Engineer: The target is a DUF3201 domain-containing protein from Thermococci, possibly just one domain: MDIREIHNFLNKMWEETFKLREELREELKDFEVEEVGEVFNAYLYVDGRWEEMKYPHPAFTIRPGGEVGATPQGFYFVFAFSKDELTKEFIGRFLRKFKKQSFIYGMKNFLEDFYNPNNPRGYEEVFEKIKNSDEEFINFEVDTSFNREELKRKLREFIELAREFDLL

The starting design is an 84-residue minibinder: MSILDQIFDVIFKVVRQKRLQRLRRGKSSRIRANVLDIEIDPEENTITILLELEFEDDEPELIEITLYLDDDGNVYETDIENLS

Predicted complex (target, then binder):
Amino acid sequence: MDIREIHNFLNKMWEETFKLREELREELKDFEVEEVGEVFNAYLYVDGRWEEMKYPHPAFTIRPGGEVGATPQGFYFVFAFSKDELTKEFIGRFLRKFKKQSFIYGMKNFLEDFYNPNNPRGYEEVFEKIKNSDEEFINFEVDTSFNREELKRKLREFIELAREFDLL
Amino acid sequence: MSILDQIFDVIFKVVRQKRLQRLRRGKSSRIRANVLDIEIDPEENTITILLELEFEDDEPELIEITLYLDDDGNVYETDIENLS
Repeated sequence: MDIREIHNFLNKMWEETFKLREELREELKDFEVEEVGEVFNAYLYVDGRWEEMKYPHPAFTIRPGGEVGATPQGFYFVFAFSKDELTKEFIGRFLRKFKKQSFIYGMKNFLEDFYNPNNPRGYEEVFEKIKNSDEEFINFEVDTSFNREELKRKLREFIELAREFDLL
Repeated sequence: MSILDQIFDVIFKVVRQKRLQRLRRGKSSRIRANVLDIEIDPEENTITILLELEFEDDEPELIEITLYLDDDGNVYETDIENLS
């Protein structure tokens, strides 16, 4: 996409993300959900001067450490948990359930990529790397398509799994 | 996926990671991200993005993102440095 197509797409997905928030009301009824309040700006050199263009970040947050949103590639959700709350069993179950849609990464060091489906590791290796890291919180992300029923189903599945392990 | 798509994808990931970190620490979830510069180096086959993150309740941060591209124009490595 070119720069204007990206801008138009993100504005459209802003509306779709807030419709999605309403559709997920039952799944999220026990959580404090809030709208992401800010968009990002790009300062572009256009016709001999700098122009500010605002690009929405179509997402909403789930306290204390969750987010649902959209990118040009699809919907996603992500939850962050304390490293100390994680077990090998949870990681194994997460990776088995969400497979190539799974990402696990750090928050303190942007280079701490514990699991990427393009360079997969076994769940025991992932757990050991997390345990030996200096991260306080670990992100668990699931990237989906733009299929709203898929996102809804997978978010429900994740919440159920996380509750089984007392993480949510 | 176009190079612009890849640029925005990484910016979104950086902002998302920072927002999640701040949520876990009980901070405001509001972040204003400003893309201050994008530099393309065709000899090194890299893209460097200078990103400013503004918060309601903390001092802003300045982040430099370097994307390393393969011969097909796909990002194979990302380097992120907080310059603040």

How does it sit?

Analyst: All structures and binding outcomes here are computed estimates, not measurements. The binder lays its first helix across the target, with Phe8 and Phe12 against target Phe40, and Arg16 and Arg19 pairing with target glutamates. Its first strand makes backbone hydrogen bonds with target Asn41 and Tyr43.

Engineer: How does swapping binder arginine 24 to aspartate affect binding?

Analyst: It is predicted to bind far more weakly than the start. Arg24, on the first helix, lies against target Pro64, Ala80, Met107 and Phe137. Aspartate is probably too short to cover them, though the variant cannot be placed reliably.

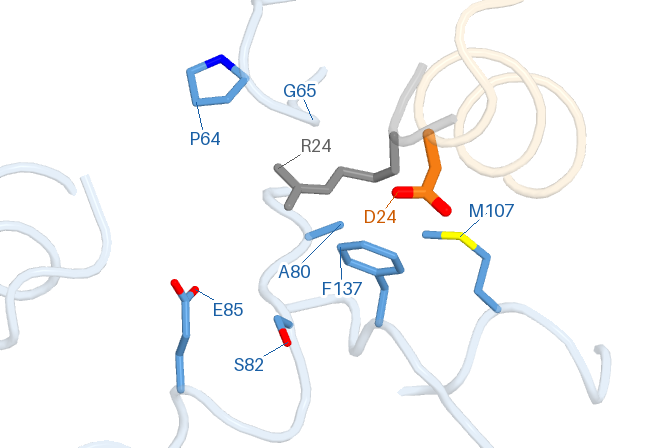
Arginine 24 to aspartate near target Pro64, Ala80 and Phe137, with the old side chain gray, the new orange and target residues blue. The close-ups each come from a single predicted structure, whose polar contacts are dashed; the text follows the consensus of the predictions, so the two can differ.

Engineer: How does arginine 19 to serine compare?

Analyst: Its predicted affinity falls far short of the start. Arg19, on the same helix, forms a salt bridge with target Glu67 and a hydrogen bond with His57. The new pose is uncertain, but serine lacks that reach and charge.

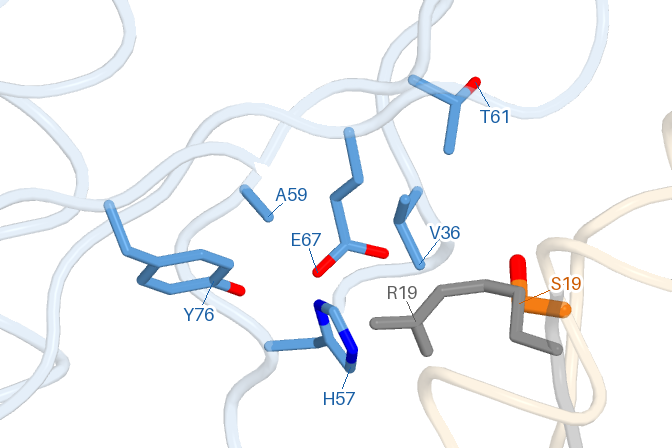
Arginine 19 to serine near target His57 and Glu67.

Engineer: Is arginine 19 to glutamine, with lysine 27 to tyrosine, an upgrade or a downgrade?

Analyst: A large predicted downgrade, with no dependable pose. Loop residue Lys27 only grazes target Arg63. Glutamine, like serine, cannot form the salt bridge with target Glu67, a plausible cause, though tyrosine may contribute.

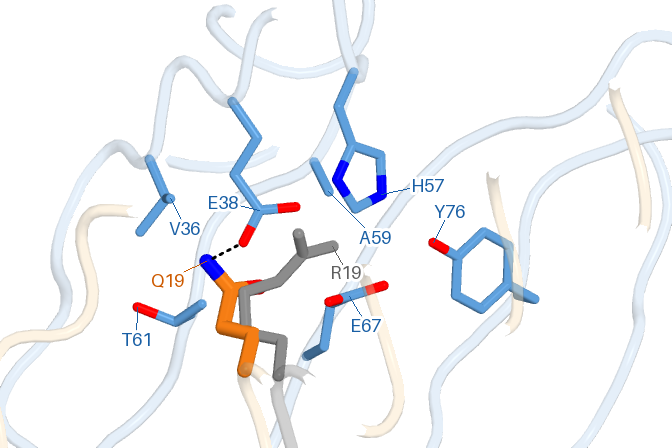
Arginine 19 to glutamine near target His57 and Glu67.

Engineer: Phenylalanine 8 to tryptophan with phenylalanine 12 to valine: keep or toss?

Analyst: Toss; modelled binding worsens sharply. The original rings cover a hydrophobic patch including target Ile3, Ile6, Leu10 and Phe40. Tryptophan might crowd it or valine leave a gap, but the new arrangement is unresolved.

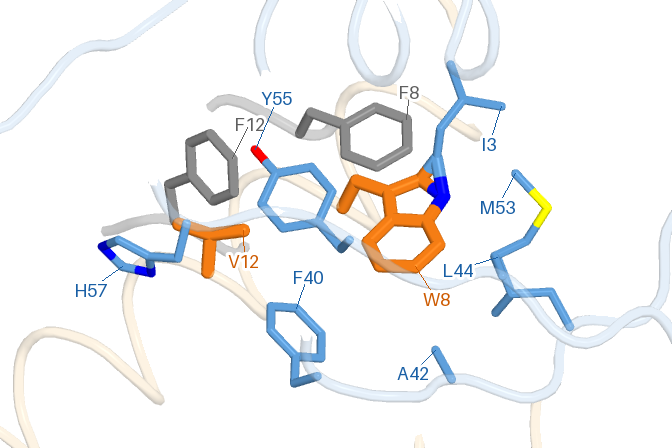
Phenylalanine 8 to tryptophan and phenylalanine 12 to valine near target Phe40, Tyr55 and His57.

Engineer: How would you categorise serine 29 to glycine?

Analyst: Affinity-reducing, by prediction, so the start remains the current lead. Ser29 hydrogen-bonds to target Glu34 from a loop. Glycine removes the hydroxyl and may loosen that loop, although no trustworthy pose emerges.

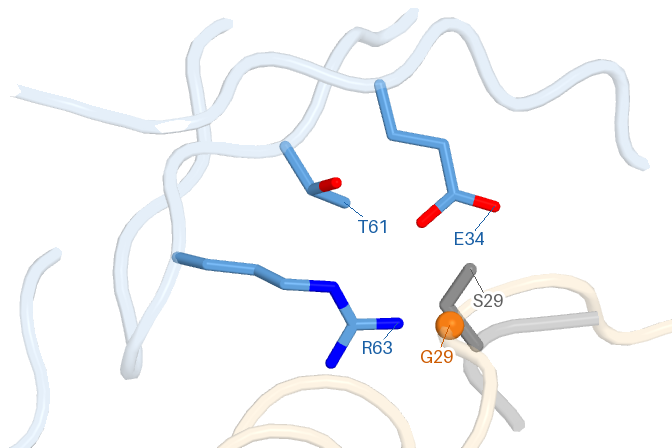
Serine 29 to glycine near target Glu34.

Engineer: What do alanine 33 to glycine and isoleucine 80 to valine do to the bound state?

Analyst: They are predicted to stabilise it, making this variant the current lead. Gly33, in the first strand, gives up contact with target Phe40 but keeps its backbone bond to Asn41. Val80, in the fourth strand, still touches target Phe110, now joined by binder Val10 and Val14. Smaller side chains may let the binder settle closer, but neither swap is tested alone.

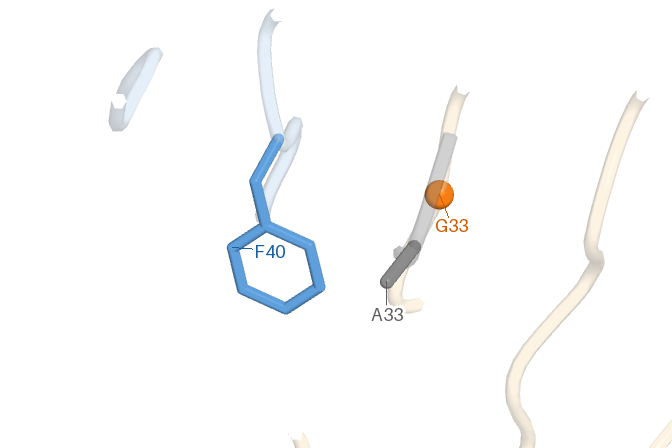
Alanine 33 to glycine near target Phe40.

Engineer: How does the variant with isoleucine 11 to methionine and threonine 78 to valine bind?

Analyst: More tightly than the current lead, by prediction, so both swaps carry forward. Helix residue 11 still rests on target Phe40. Strand residue 78 keeps target Leu111 and adds Phe110. Replacing a hydroxyl with a methyl plausibly suits those nonpolar neighbours, though methionine may also help.

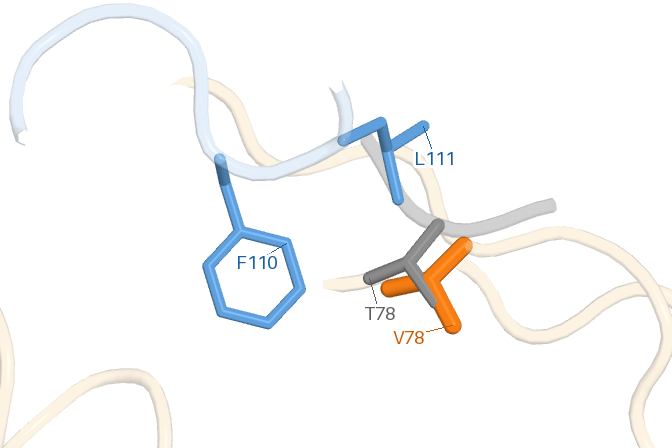
Threonine 78 to valine near target Phe110 and Leu111.

Engineer: How does glycine 33 to tryptophan with aspartate 79 to alanine compare?

Analyst: It is expected to fall well short of the current lead. Trp33 reaches target Phe40 but loses the backbone bonds to Val39 and Asn41, and binder Val15 loses its packing. Position 79 has no lasting target contact either way, so I suspect the bulky ring pries the strands apart.

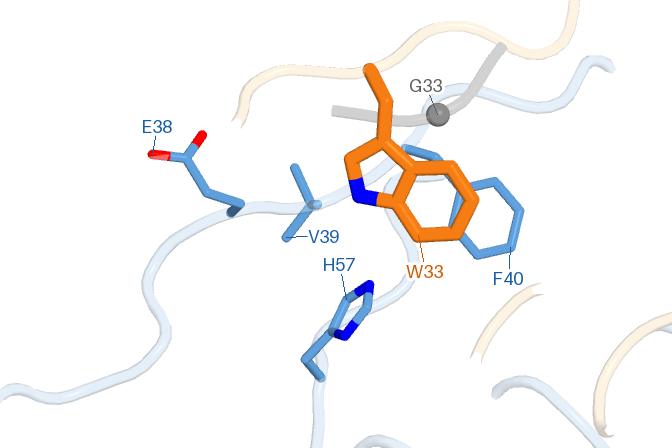
Glycine 33 to tryptophan near target Val39 and Phe40.

Engineer: Phenylalanine 12 to leucine with arginine 32 to glutamine: upgrade or downgrade?

Analyst: A steep predicted downgrade. Leu12 keeps target Phe40 and His57 but loses Leu10 and Pro56. Strand residue 32, previously only brushing the target, gains a hydrogen bond to its Val39 backbone. The lost ring coverage may matter more, but the effects aren't separated.

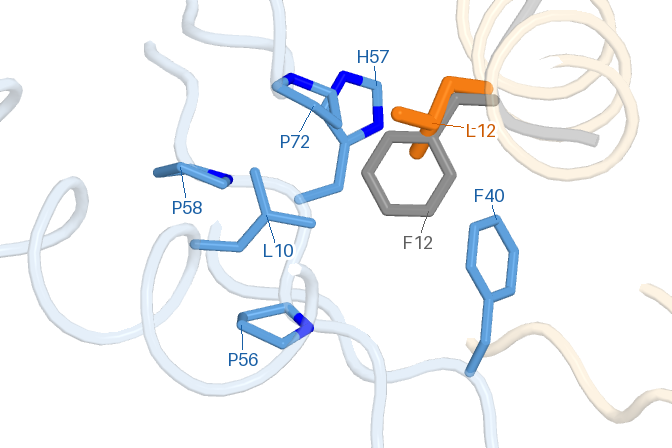
Phenylalanine 12 to leucine near target Leu10, Phe40 and Pro56.

Engineer: Phenylalanine 12 to isoleucine with arginine 16 to lysine: keep or toss?

Analyst: Toss; computed binding worsens. Ile12 also loses target Leu10 and Pro56. Lys16 retains the salt bridge to target Glu141, but not that to Glu67 or the hydrogen bond to Tyr76. Arginine's broad charged tip can serve more partners, though either swap could be responsible.

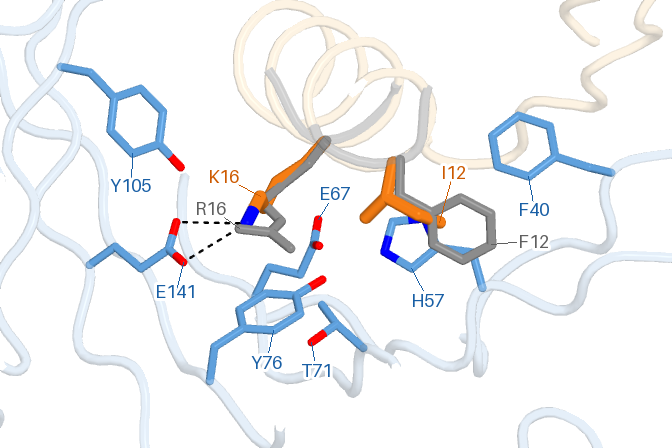
Arginine 16 to lysine and phenylalanine 12 to isoleucine near target Phe40, Glu67, Tyr76 and Glu141.

Engineer: Which category does leucine 23 to isoleucine fall into?

Analyst: Affinity-reducing in the predictions. This helix position keeps target Thr61, Arg63 and Gly65 and adds Pro64, while binder Arg19 loses packing against target His57. The contacts don't clearly explain the result.

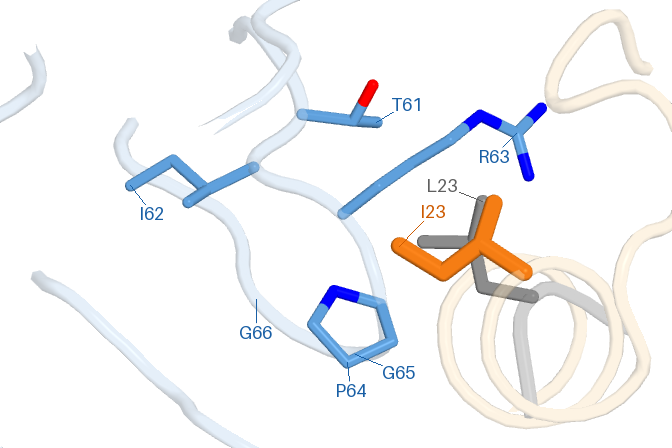
Leucine 23 to isoleucine near target Thr61, Arg63 and Pro64.

Engineer: How does arginine 24 to glutamine affect the bound state?

Analyst: It is predicted to destabilise it. In the current lead, Arg24 has a salt bridge with target Glu85 and a backbone bond with Pro64. Gln24 loses both, despite gaining a hydrogen bond to the target's Ala80 backbone. Together with aspartate, this suggests length and positive charge matter here.

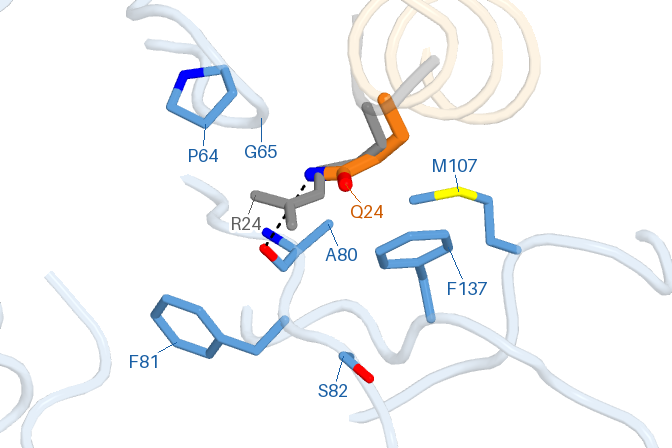
Arginine 24 to glutamine near target Pro64, Ala80 and Phe137.

Engineer: And valine 15 to isoleucine with arginine 25 to methionine?

Analyst: Modelled binding is weaker than the current lead's. Ile15 touches target Val39 and Phe40 as valine does. At the helix's far end, Met25 loses the salt bridge to target Glu136 and finds no steady replacement, the likelier cause.

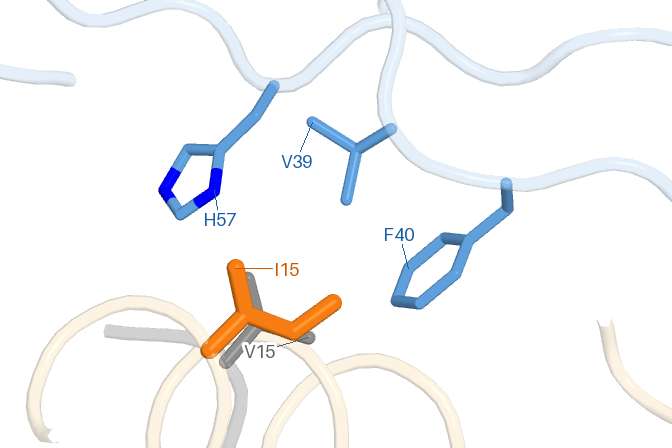
Valine 15 to isoleucine near target Val39 and Phe40.

Engineer: How does glutamine 17 to valine compare?

Analyst: It outperforms the current lead in predicted affinity and takes its place. This helix position gives up target Tyr105 and a hydrogen bond to the Gly106 backbone, keeps Phe110 and gains Met107. Binder Lys13 now rests on target Tyr105. A compact hydrophobic side chain seems to suit this spot.

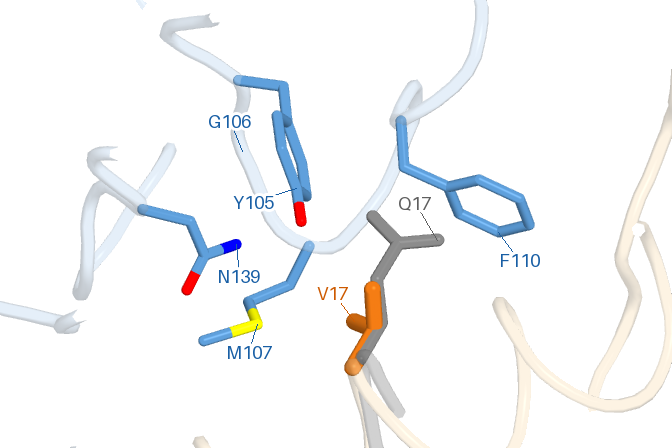
Glutamine 17 to valine near target Tyr105, Met107 and Phe110.

Engineer: Is valine 17 to tryptophan an upgrade or a downgrade?

Analyst: A predicted downgrade, so valine stays. Trp17 keeps target Met107 and Phe110 and hydrogen-bonds to the Met107 backbone, but binder Lys13 loses target Tyr105. Like glutamine, this larger residue may get in that lysine's way.

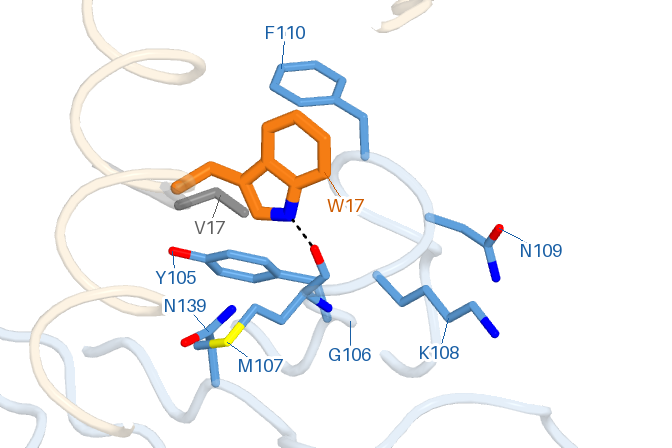
Valine 17 to tryptophan near target Tyr105, Met107 and Phe110.

Engineer: Which design comes out best overall?

Analyst: The one carrying Met11, Val17, Gly33, Val78 and Val80, predicted to bind far better than the start, with a confidently modelled interface: MSILDQIFDVMFKVVRVKRLQRLRRGKSSRIRGNVLDIEIDPEENTITILLELEFEDDEPELIEITLYLDDDGNVYEVDVENLS

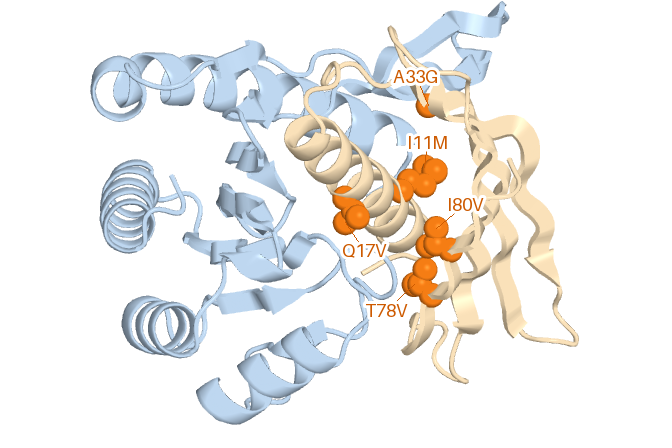
The final complex, with the target pale blue, the binder pale orange and side chains that differ from the start as orange spheres.

Engineer: What does this target want from a binder?

Analyst: The predictions favor a helix combining hydrophobic packing with long, positive side chains. That means phenylalanines at binder positions 8 and 12 on the patch around target Phe40, and arginines at 16, 19, 24 and 25 facing target Glu141, Glu67, Glu85 and Glu136. They also favor keeping Leu23 and Ser29, and placing valine at 17 against target Met107 and Phe110. Met11, Gly33, Val78 and Val80 fit too, though their support comes only from paired swaps. They disfavor shortening or neutralising those arginines, removing the ring at 12, and adding bulk at 17 or 33, even when that buys a new contact.